The target is an archaeal thioredoxin-like fold domain-containing protein, or possibly one domain of it: MAKLEVFTAEPPCPGCLKLLELADKIKEEYGDRIEVVKHIGPCEEFTKCGITVVPAVVIDEKIKLMGVCPSEKTLKTALWEAGA

The starting design is a minibinder of 79 residues: MRVIFLLNPNIKVILEGKRVIVEDEETGETISAEILSSLSFKELERIASRAFKELMRLKGEFASFEEFSSFILSKVLNN

Folding the sequences together gives this model.
Amino acid sequence: MAKLEVFTAEPPCPGCLKLLELADKIKEEYGDRIEVVKHIGPCEEFTKCGITVVPAVVIDEKIKLMGVCPSEKTLKTALWEAGA
Amino acid sequence: MRVIFLLNPNIKVILEGKRVIVEDEETGETISAEILSSLSFKELERIASRAFKELMRLKGEFASFEEFSSFILSKVLNN
């Protein structure tokens, strides 16, 4: 089971909204193979994970994506590389 | 740790160890370079993050692959 952490602004910008929707879609597809954790708005986890740009994704502390919402293909590839 | 900055769904900068890679997923174009400085990965990530944020502020997700790669590589390779 891989941990998919998503980080967004509060209120979420359009890119952050796309990421939240993508995370829900991926959770539905992957089921128990992943755990989705959403961090909406600045919190200690932003600093701990080194999140400097939102929307952002961290997978099992192995892969960090920051900037805009990734494509579904990019996110699935990252999950596969992390072992999901 | 691998850190990936996404300019848009297709253009990404991958920072891993002392290596920086710029990829355009739509065209398959790739540019890579090795970072020769003695800076730590955290320091390199901070430089790349600052450069990425500046480019996003100026151009947003509409910067071209060439603009993105040229800007990011110059900042990371030169500090």
């Amino acid at each position: 089971m891989a941990k998919l952490e998503v980080f967004t602004a509060e209120p979420p910008c359009p890119g952050c909204l796309k990421l939240l929707e993508l995370a829900d879609k991926i959770k539905e597809e992957y089921g128990d193979r992943i755990e989705v954790v959403k961090h909406i708005g600045p919190c200690e986890e932003f600093t701990k994970c080194g999140i400097t740009v939102v929307p952002a994704v961290v997978i099992d502390e192995k892969i960090k994506l920051m900037g805009v919402c990734p494509s579904e293909k990019t996110l699935k590839t990252a999950l596969w590389e992390a072992g999901a | 740790m691998r850190v990936i900055f996404l300019l848009n769904p297709n253009i990404k900068v991958i920072l891993e160890g002392k290596r920086v890679i710029v990829e355009d997923e739509e065209t398959g174009e790739t540019i890579s370079a090795e970072i020769l400085s003695s800076l730590s990965f955290k320091e390199l990530e901070r430089i790349a993050s600052r450069a990425f944020k500046e480019l996003m502020r100026l151009k947003g997700e509409f910067a071209s692959f060439e603009e993105f790669s040229s800007f990011i590589l110059s900042k990371v390779l030169n500090n």

The site centres on a target strand running from Lys62 to Met66. The binder lays its first strand alongside, and its Arg2, Ile4 and Leu6 form backbone hydrogen bonds with the target from Lys62 to Val68. The binder's first helix adds contacts with target Lys64 and with target loop residues Thr52, Val53 and Gly67. All structures and binding outcomes here are computer predictions, not measurements.

Trial 1 combines p.Arg2Tyr, p.Leu6Arg and p.Asn8Ala, and the variant is expected to be a much weaker binder than the starting design, which remains the running best. In that design, binder Arg2 forms a salt bridge with target Glu81, binder Leu6 rests against target Leu65, Val68 and Pro70, and binder Asn8 only grazes Val68. The variant cannot be placed reliably on the target. Losing the salt bridge and pushing a charge into a nonpolar patch are both plausible causes, but their effects cannot be separated.

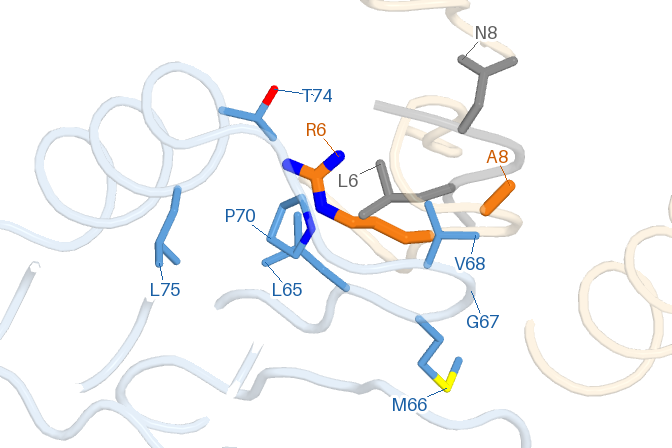
The replacements p.Leu6Arg and p.Asn8Ala are overlaid on the earlier pose near target Leu65, Val68 and Pro70, with old side chains gray, new ones orange and target residues blue. Here and below, any dashes link polar atoms that lie close in one sampled model; some don't hold up in repeat predictions, and the text doesn't count them.

Trial 2 makes one replacement in the first helix, p.Glu45Met. A much weaker binder is expected. Binder Glu45 pairs with target Lys64, whereas methionine offers similar reach without a charge, and the variant has no dependable binding geometry. Since nothing else changes, the carboxylate appears to be an important anchor for the helix.

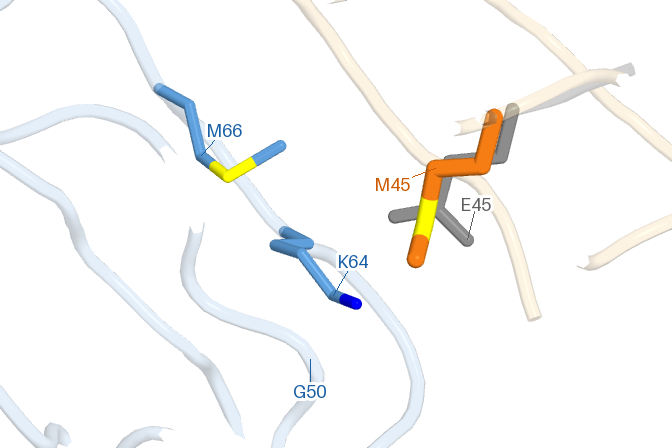
The replacement p.Glu45Met is shown with target Gly50, Lys64 and Met66.

With p.Ile4Tyr, trial 3 is expected to bind about as well as the running best, and the replacement is not kept. Like isoleucine, binder Tyr4 holds the strand pairing and lies against target Leu65. It also reaches target Ile63 and forms a hydrogen bond with target Glu81, while binder Lys53 gains contact with target Thr52. There seems to be room for a ring here, though the added contacts bring no predicted advantage.

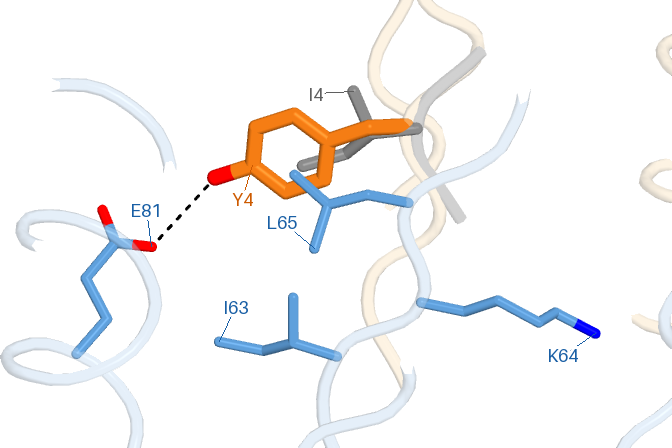
Target Ile63, Lys64, Leu65 and Glu81 are drawn around p.Ile4Tyr.

Trial 4 pairs p.Val3Asp with p.Leu6Trp and is expected to give a far weaker binder. In the running best, binder Val3 leans on target Lys64, and binder Leu6 occupies the nonpolar patch by target Pro70. No trustworthy complex emerges for the variant. Aspartate favors strands far less than valine does, and tryptophan may be too bulky for the patch, so either could disturb the pairing.

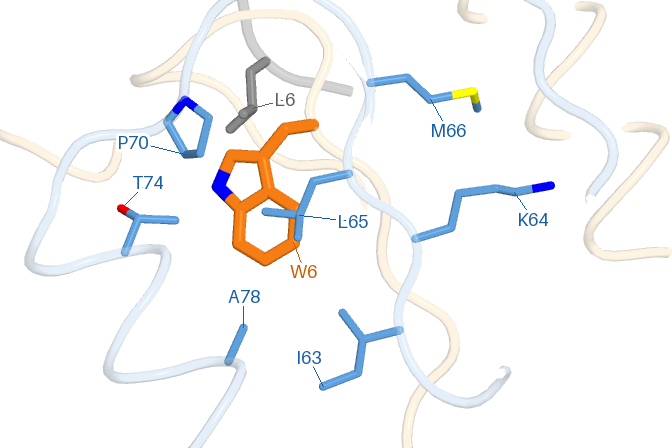
The replacement p.Leu6Trp is superimposed on the earlier pose beside target Leu65, Pro70 and Thr74.

Trial 5 introduces p.Met1Lys, p.Leu7Val and p.Lys12Tyr, and the expectation is a much weaker binder. Binder Met1 ordinarily lies across target Glu61, Lys62 and Ile63, while binder Leu7 and Lys12 merely brush target Val68 and Thr74, respectively. The variant's placement is uncertain, so its contacts are unknown. Position 1 has the most contact to lose, but the other replacements could act through the binder's own fold.

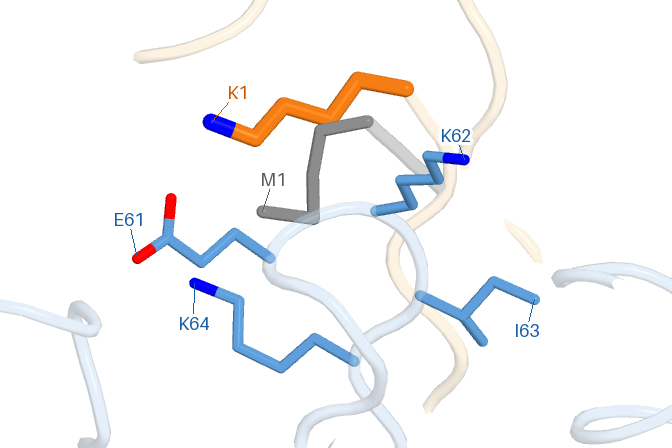
The replacement p.Met1Lys appears beside target Glu61 through Lys64.

In trial 6, p.Glu25Arg and p.Lys53Arg together are expected to make a far weaker binder. Before the change, Glu25 in a binder loop forms a hydrogen bond with target Thr74, and Lys53 in the binder helix touches target Val53. Afterwards there is no reliable arrangement to inspect. Reversing a charge near target Lys73 may cause repulsion, although the milder exchange at position 53 cannot be excluded.

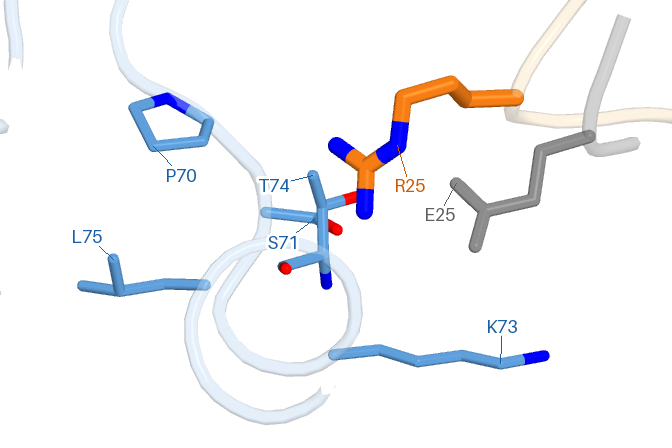
The replacement p.Glu25Arg is laid onto the earlier pose near target Ser71, Lys73 and Thr74.

Trial 7 tests p.Leu7Phe. The variant is expected to be neither a stronger nor a weaker binder, and the running best stands. Both side chains only skim target Val68, and neighbouring binder Leu6 loses its contact with target Leu65. Position 7 probably lies too far to the margin for a ring to find useful surface.

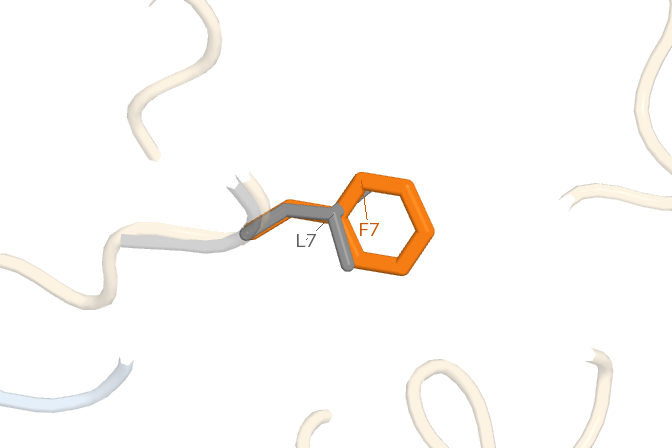
The replacement p.Leu7Phe is shown with no target residue near enough to draw.

Trial 8 brings together p.Met1Trp, p.Ile4Phe and p.Leu7Val, and is expected to yield a much weaker binder. At stake are the contacts of binder Met1 with target Glu61 through Ile63 and of binder Ile4 with target Leu65, but the new complex is too uncertain to describe. Because tyrosine is tolerated at position 4, suspicion leans toward the other replacements. This trial and trial 5 both remove Met1 and introduce Val7, so neither change can be singled out.

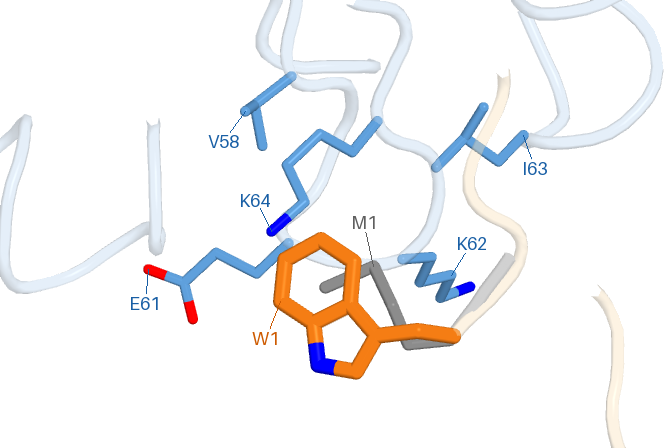
Target Val58 and Glu61 through Lys64 are drawn with p.Met1Trp.

Trial 9 combines p.Asn8Ser and p.Asn79Gln. It is expected to be a stronger binder, and both replacements enter the running best. Binder Ser8 grazes target Val68 just as asparagine does, and the binder's last residue has no lasting contact with the target in either form. The contacts do not explain the gain.

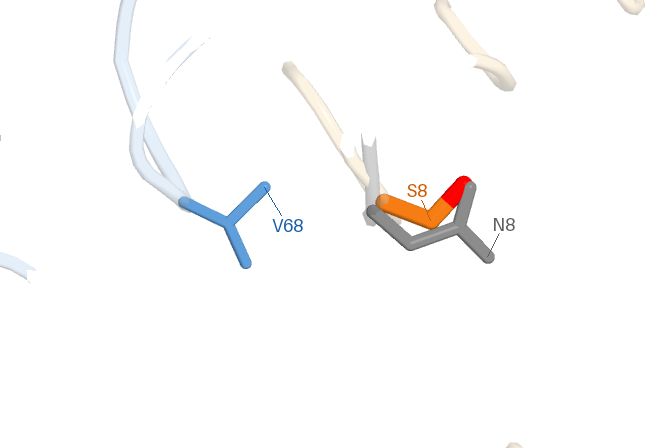
The replacement p.Asn8Ser is shown next to target Val68.

Trial 10 places p.Val13Leu in the binder's second strand. A much stronger binder is expected, and it becomes the running best. Neither side chain makes steady contact with the target. Elsewhere, binder Met1 trades target Ile63 for Lys64, and binder Glu25 loses a contact with target Lys73. The larger leucine may adjust the binder's own packing and so the way its first strand is presented, but these small shifts do not establish a cause.

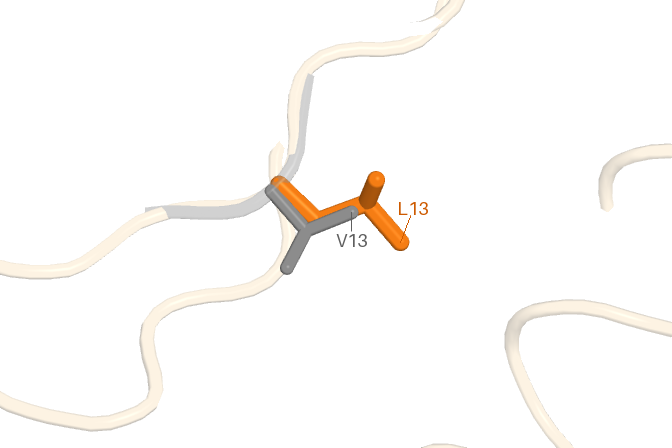
The replacement p.Val13Leu is shown without target residues, none being close enough.

Trial 11, with p.Glu29Lys, p.Lys53Ile and p.Leu55Phe, is expected to give a stronger binder, and all three are carried forward. Before the change, binder Lys53 touches target Thr52 and Val53 and forms a hydrogen bond with the Thr52 backbone. Ile53 retains only the contact with Val53, and binder Pro9 loses touch with target Ser71. A branched hydrocarbon is a reasonable partner for valine, yet binder positions 29 and 55, which have no steady contact, may contribute indirectly.

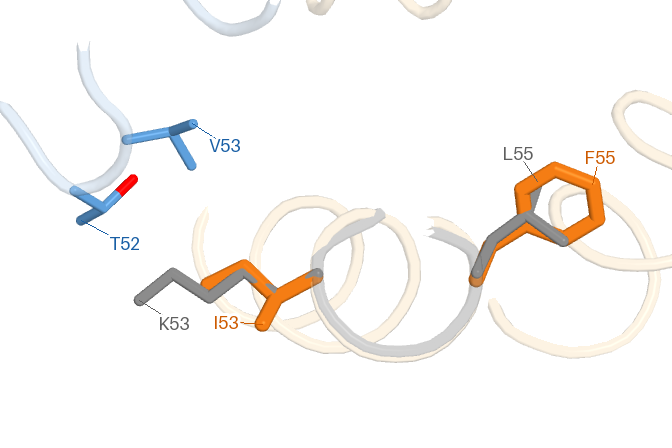
The replacements p.Lys53Ile and p.Leu55Phe appear with target Thr52 and Val53.

Trial 12 applies p.Phe5Met and p.Phe52Gly, and the result is expected to be a far weaker binder. In the running best, binder Phe5 lies on target Met66, and binder Phe52 covers target Val53 and Gly67. Without these rings, no convincing placement is found. Loss of nonpolar surface is a likely reason, and glycine may also loosen the helix, though the share of each replacement is unknown.

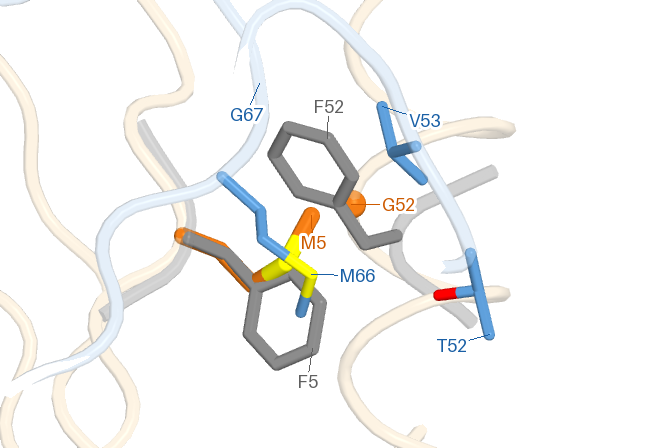
Target Thr52, Val53, Met66 and Gly67 accompany p.Phe5Met and p.Phe52Gly.

The sole replacement in trial 13 is p.Leu6Phe, which is expected to make a much weaker binder. Binder Leu6 sits against target Leu65 and Pro70. Phe6 keeps the backbone hydrogen bonds and the Leu65 contact, but meets target Val68 and Thr74 in place of Pro70, while binder Pro9 also reaches Val68. As both side chains are hydrophobic, shape is the likelier issue: a flat ring seems to fit this patch less well than a compact, branched leucine.

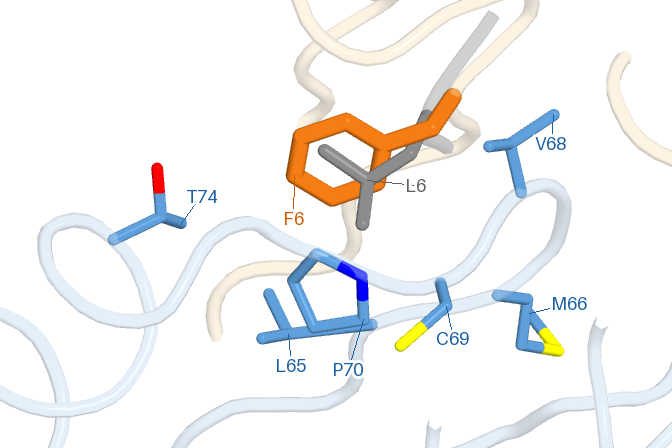
The replacement p.Leu6Phe is shown among target Leu65, Val68, Pro70 and Thr74.

Trial 14, p.Ile4Val, is expected to be a comparable binder and leaves the running best unchanged. Binder Val4 preserves the backbone hydrogen bonds to target Lys64 and Met66 and still touches target Leu65, although binder Leu6 no longer does. Taken with the tyrosine of trial 3, this suggests that position 4 accepts strand-favoring side chains of quite different sizes.

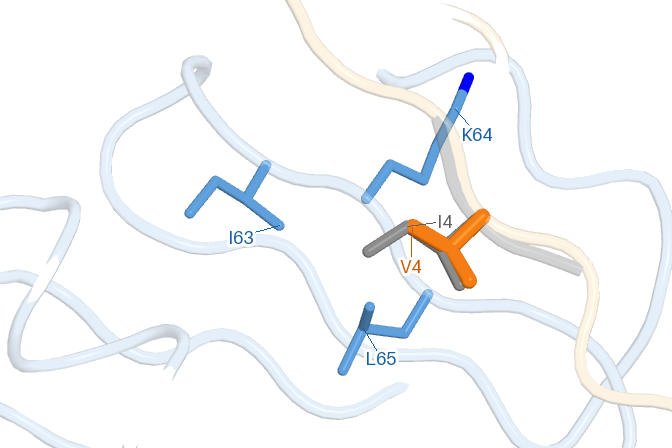
Target Ile63, Lys64 and Leu65 are drawn beside p.Ile4Val.

Trial 15 joins p.Leu6Met to p.Phe52Leu. The variant is expected to be a much weaker binder. Binder Met6 keeps the contacts of leucine and spreads onto target Gly67, Val68 and Thr74, and binder Pro9 gains contact with Val68 and hydrogen bonding to target Ser71. Binder Leu52, however, loses target Val53 and scarcely reaches target Met66 and Gly67. The missing ring, the cost of ordering a flexible methionine, or both may outweigh the new contacts.

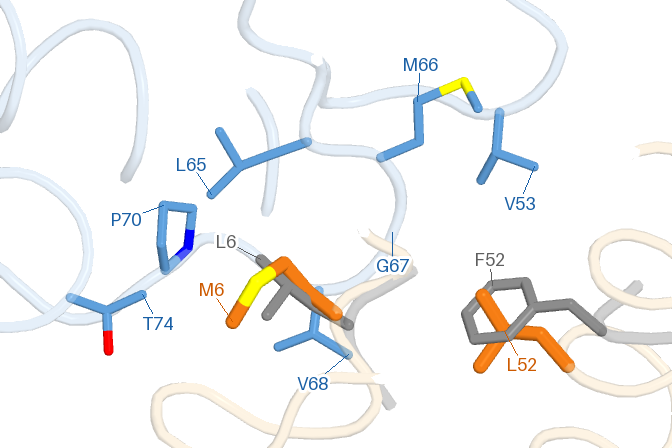
The replacements p.Leu6Met and p.Phe52Leu appear with target Val53, Leu65, Gly67 and Pro70.

From p.Glu45Val and p.Ile53Ser in trial 16, a far weaker binder is expected. Binder Val45 gives up the salt bridge to target Lys64 and finds no steady partner, while binder Ser53 hardly reaches target Val53, against which isoleucine rests. The result agrees with trial 2 on the value of the carboxylate, though reduced packing at position 53 may add to the loss.

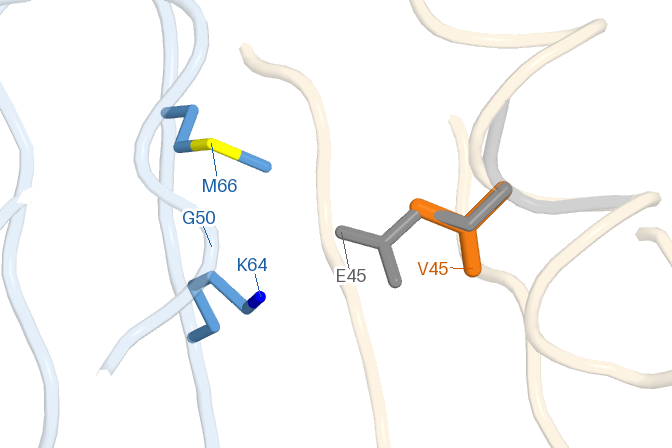
The replacement p.Glu45Val is shown near target Gly50, Lys64 and Met66.

Trial 17 makes p.Glu45Tyr and p.Phe52Tyr, and is expected to produce a much weaker binder. Binder Tyr45 exchanges the salt bridge for a hydrogen bond to the backbone of target Gly50 and contact with target Thr52 and Met66. Binder Tyr52 still covers target Val53 and Gly67. Binder Pro9 regains target Ser71, and binder Leu6 now touches target Val68 but loses its backbone hydrogen bond to it. The new contacts apparently cannot replace the charge pair and full strand pairing, although the hydroxyl at position 52 may carry its own cost.

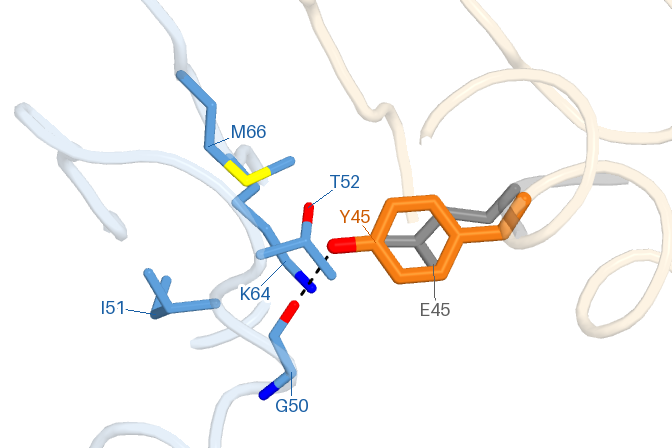
Target Gly50, Thr52, Lys64 and Met66 are drawn around p.Glu45Tyr.

The overall best is the design from trial 11, which carries p.Asn8Ser, p.Val13Leu, p.Glu29Lys, p.Lys53Ile, p.Leu55Phe and p.Asn79Gln. Its interface is predicted with confidence, and it is expected to be a much stronger binder than the starting design.

Its sequence is: MRVIFLLSPNIKLILEGKRVIVEDEETGKTISAEILSSLSFKELERIASRAFIEFMRLKGEFASFEEFSSFILSKVLNQ

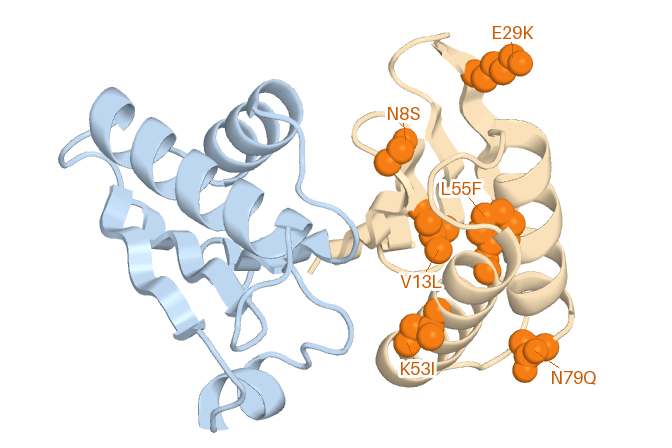
The whole final complex is shown with the target pale blue, the binder pale orange and the side chains that differ from the start as orange spheres.

Against this target, the predictions favor a binder strand that pairs through positions 2, 4 and 6 with the target backbone from Lys62 to Val68. Binder position 6 does best with leucine against target Leu65 and Pro70, whereas position 4 accepts isoleucine, valine or tyrosine. The best design also keeps Met1 by target Glu61 and Lys62, Arg2 paired with target Glu81, Val3 on target Lys64 and Phe5 on target Met66, though none of these is tested alone. On the binder helix, the predictions favor glutamate at 45 opposite target Lys64 and, less certainly, phenylalanine at 52 and isoleucine at 53 over target Val53, with the unvaried Ser49 forming a hydrogen bond to target Thr52.

The clearest things to avoid are removing the negative charge at binder position 45 and placing an aromatic ring at position 6, and combined replacements also caution against shrinking Phe52. Added contacts alone do not assure a predicted gain. The favored designs preserve the central interface and change residues at its edge or away from it, most clearly with leucine at binder position 13.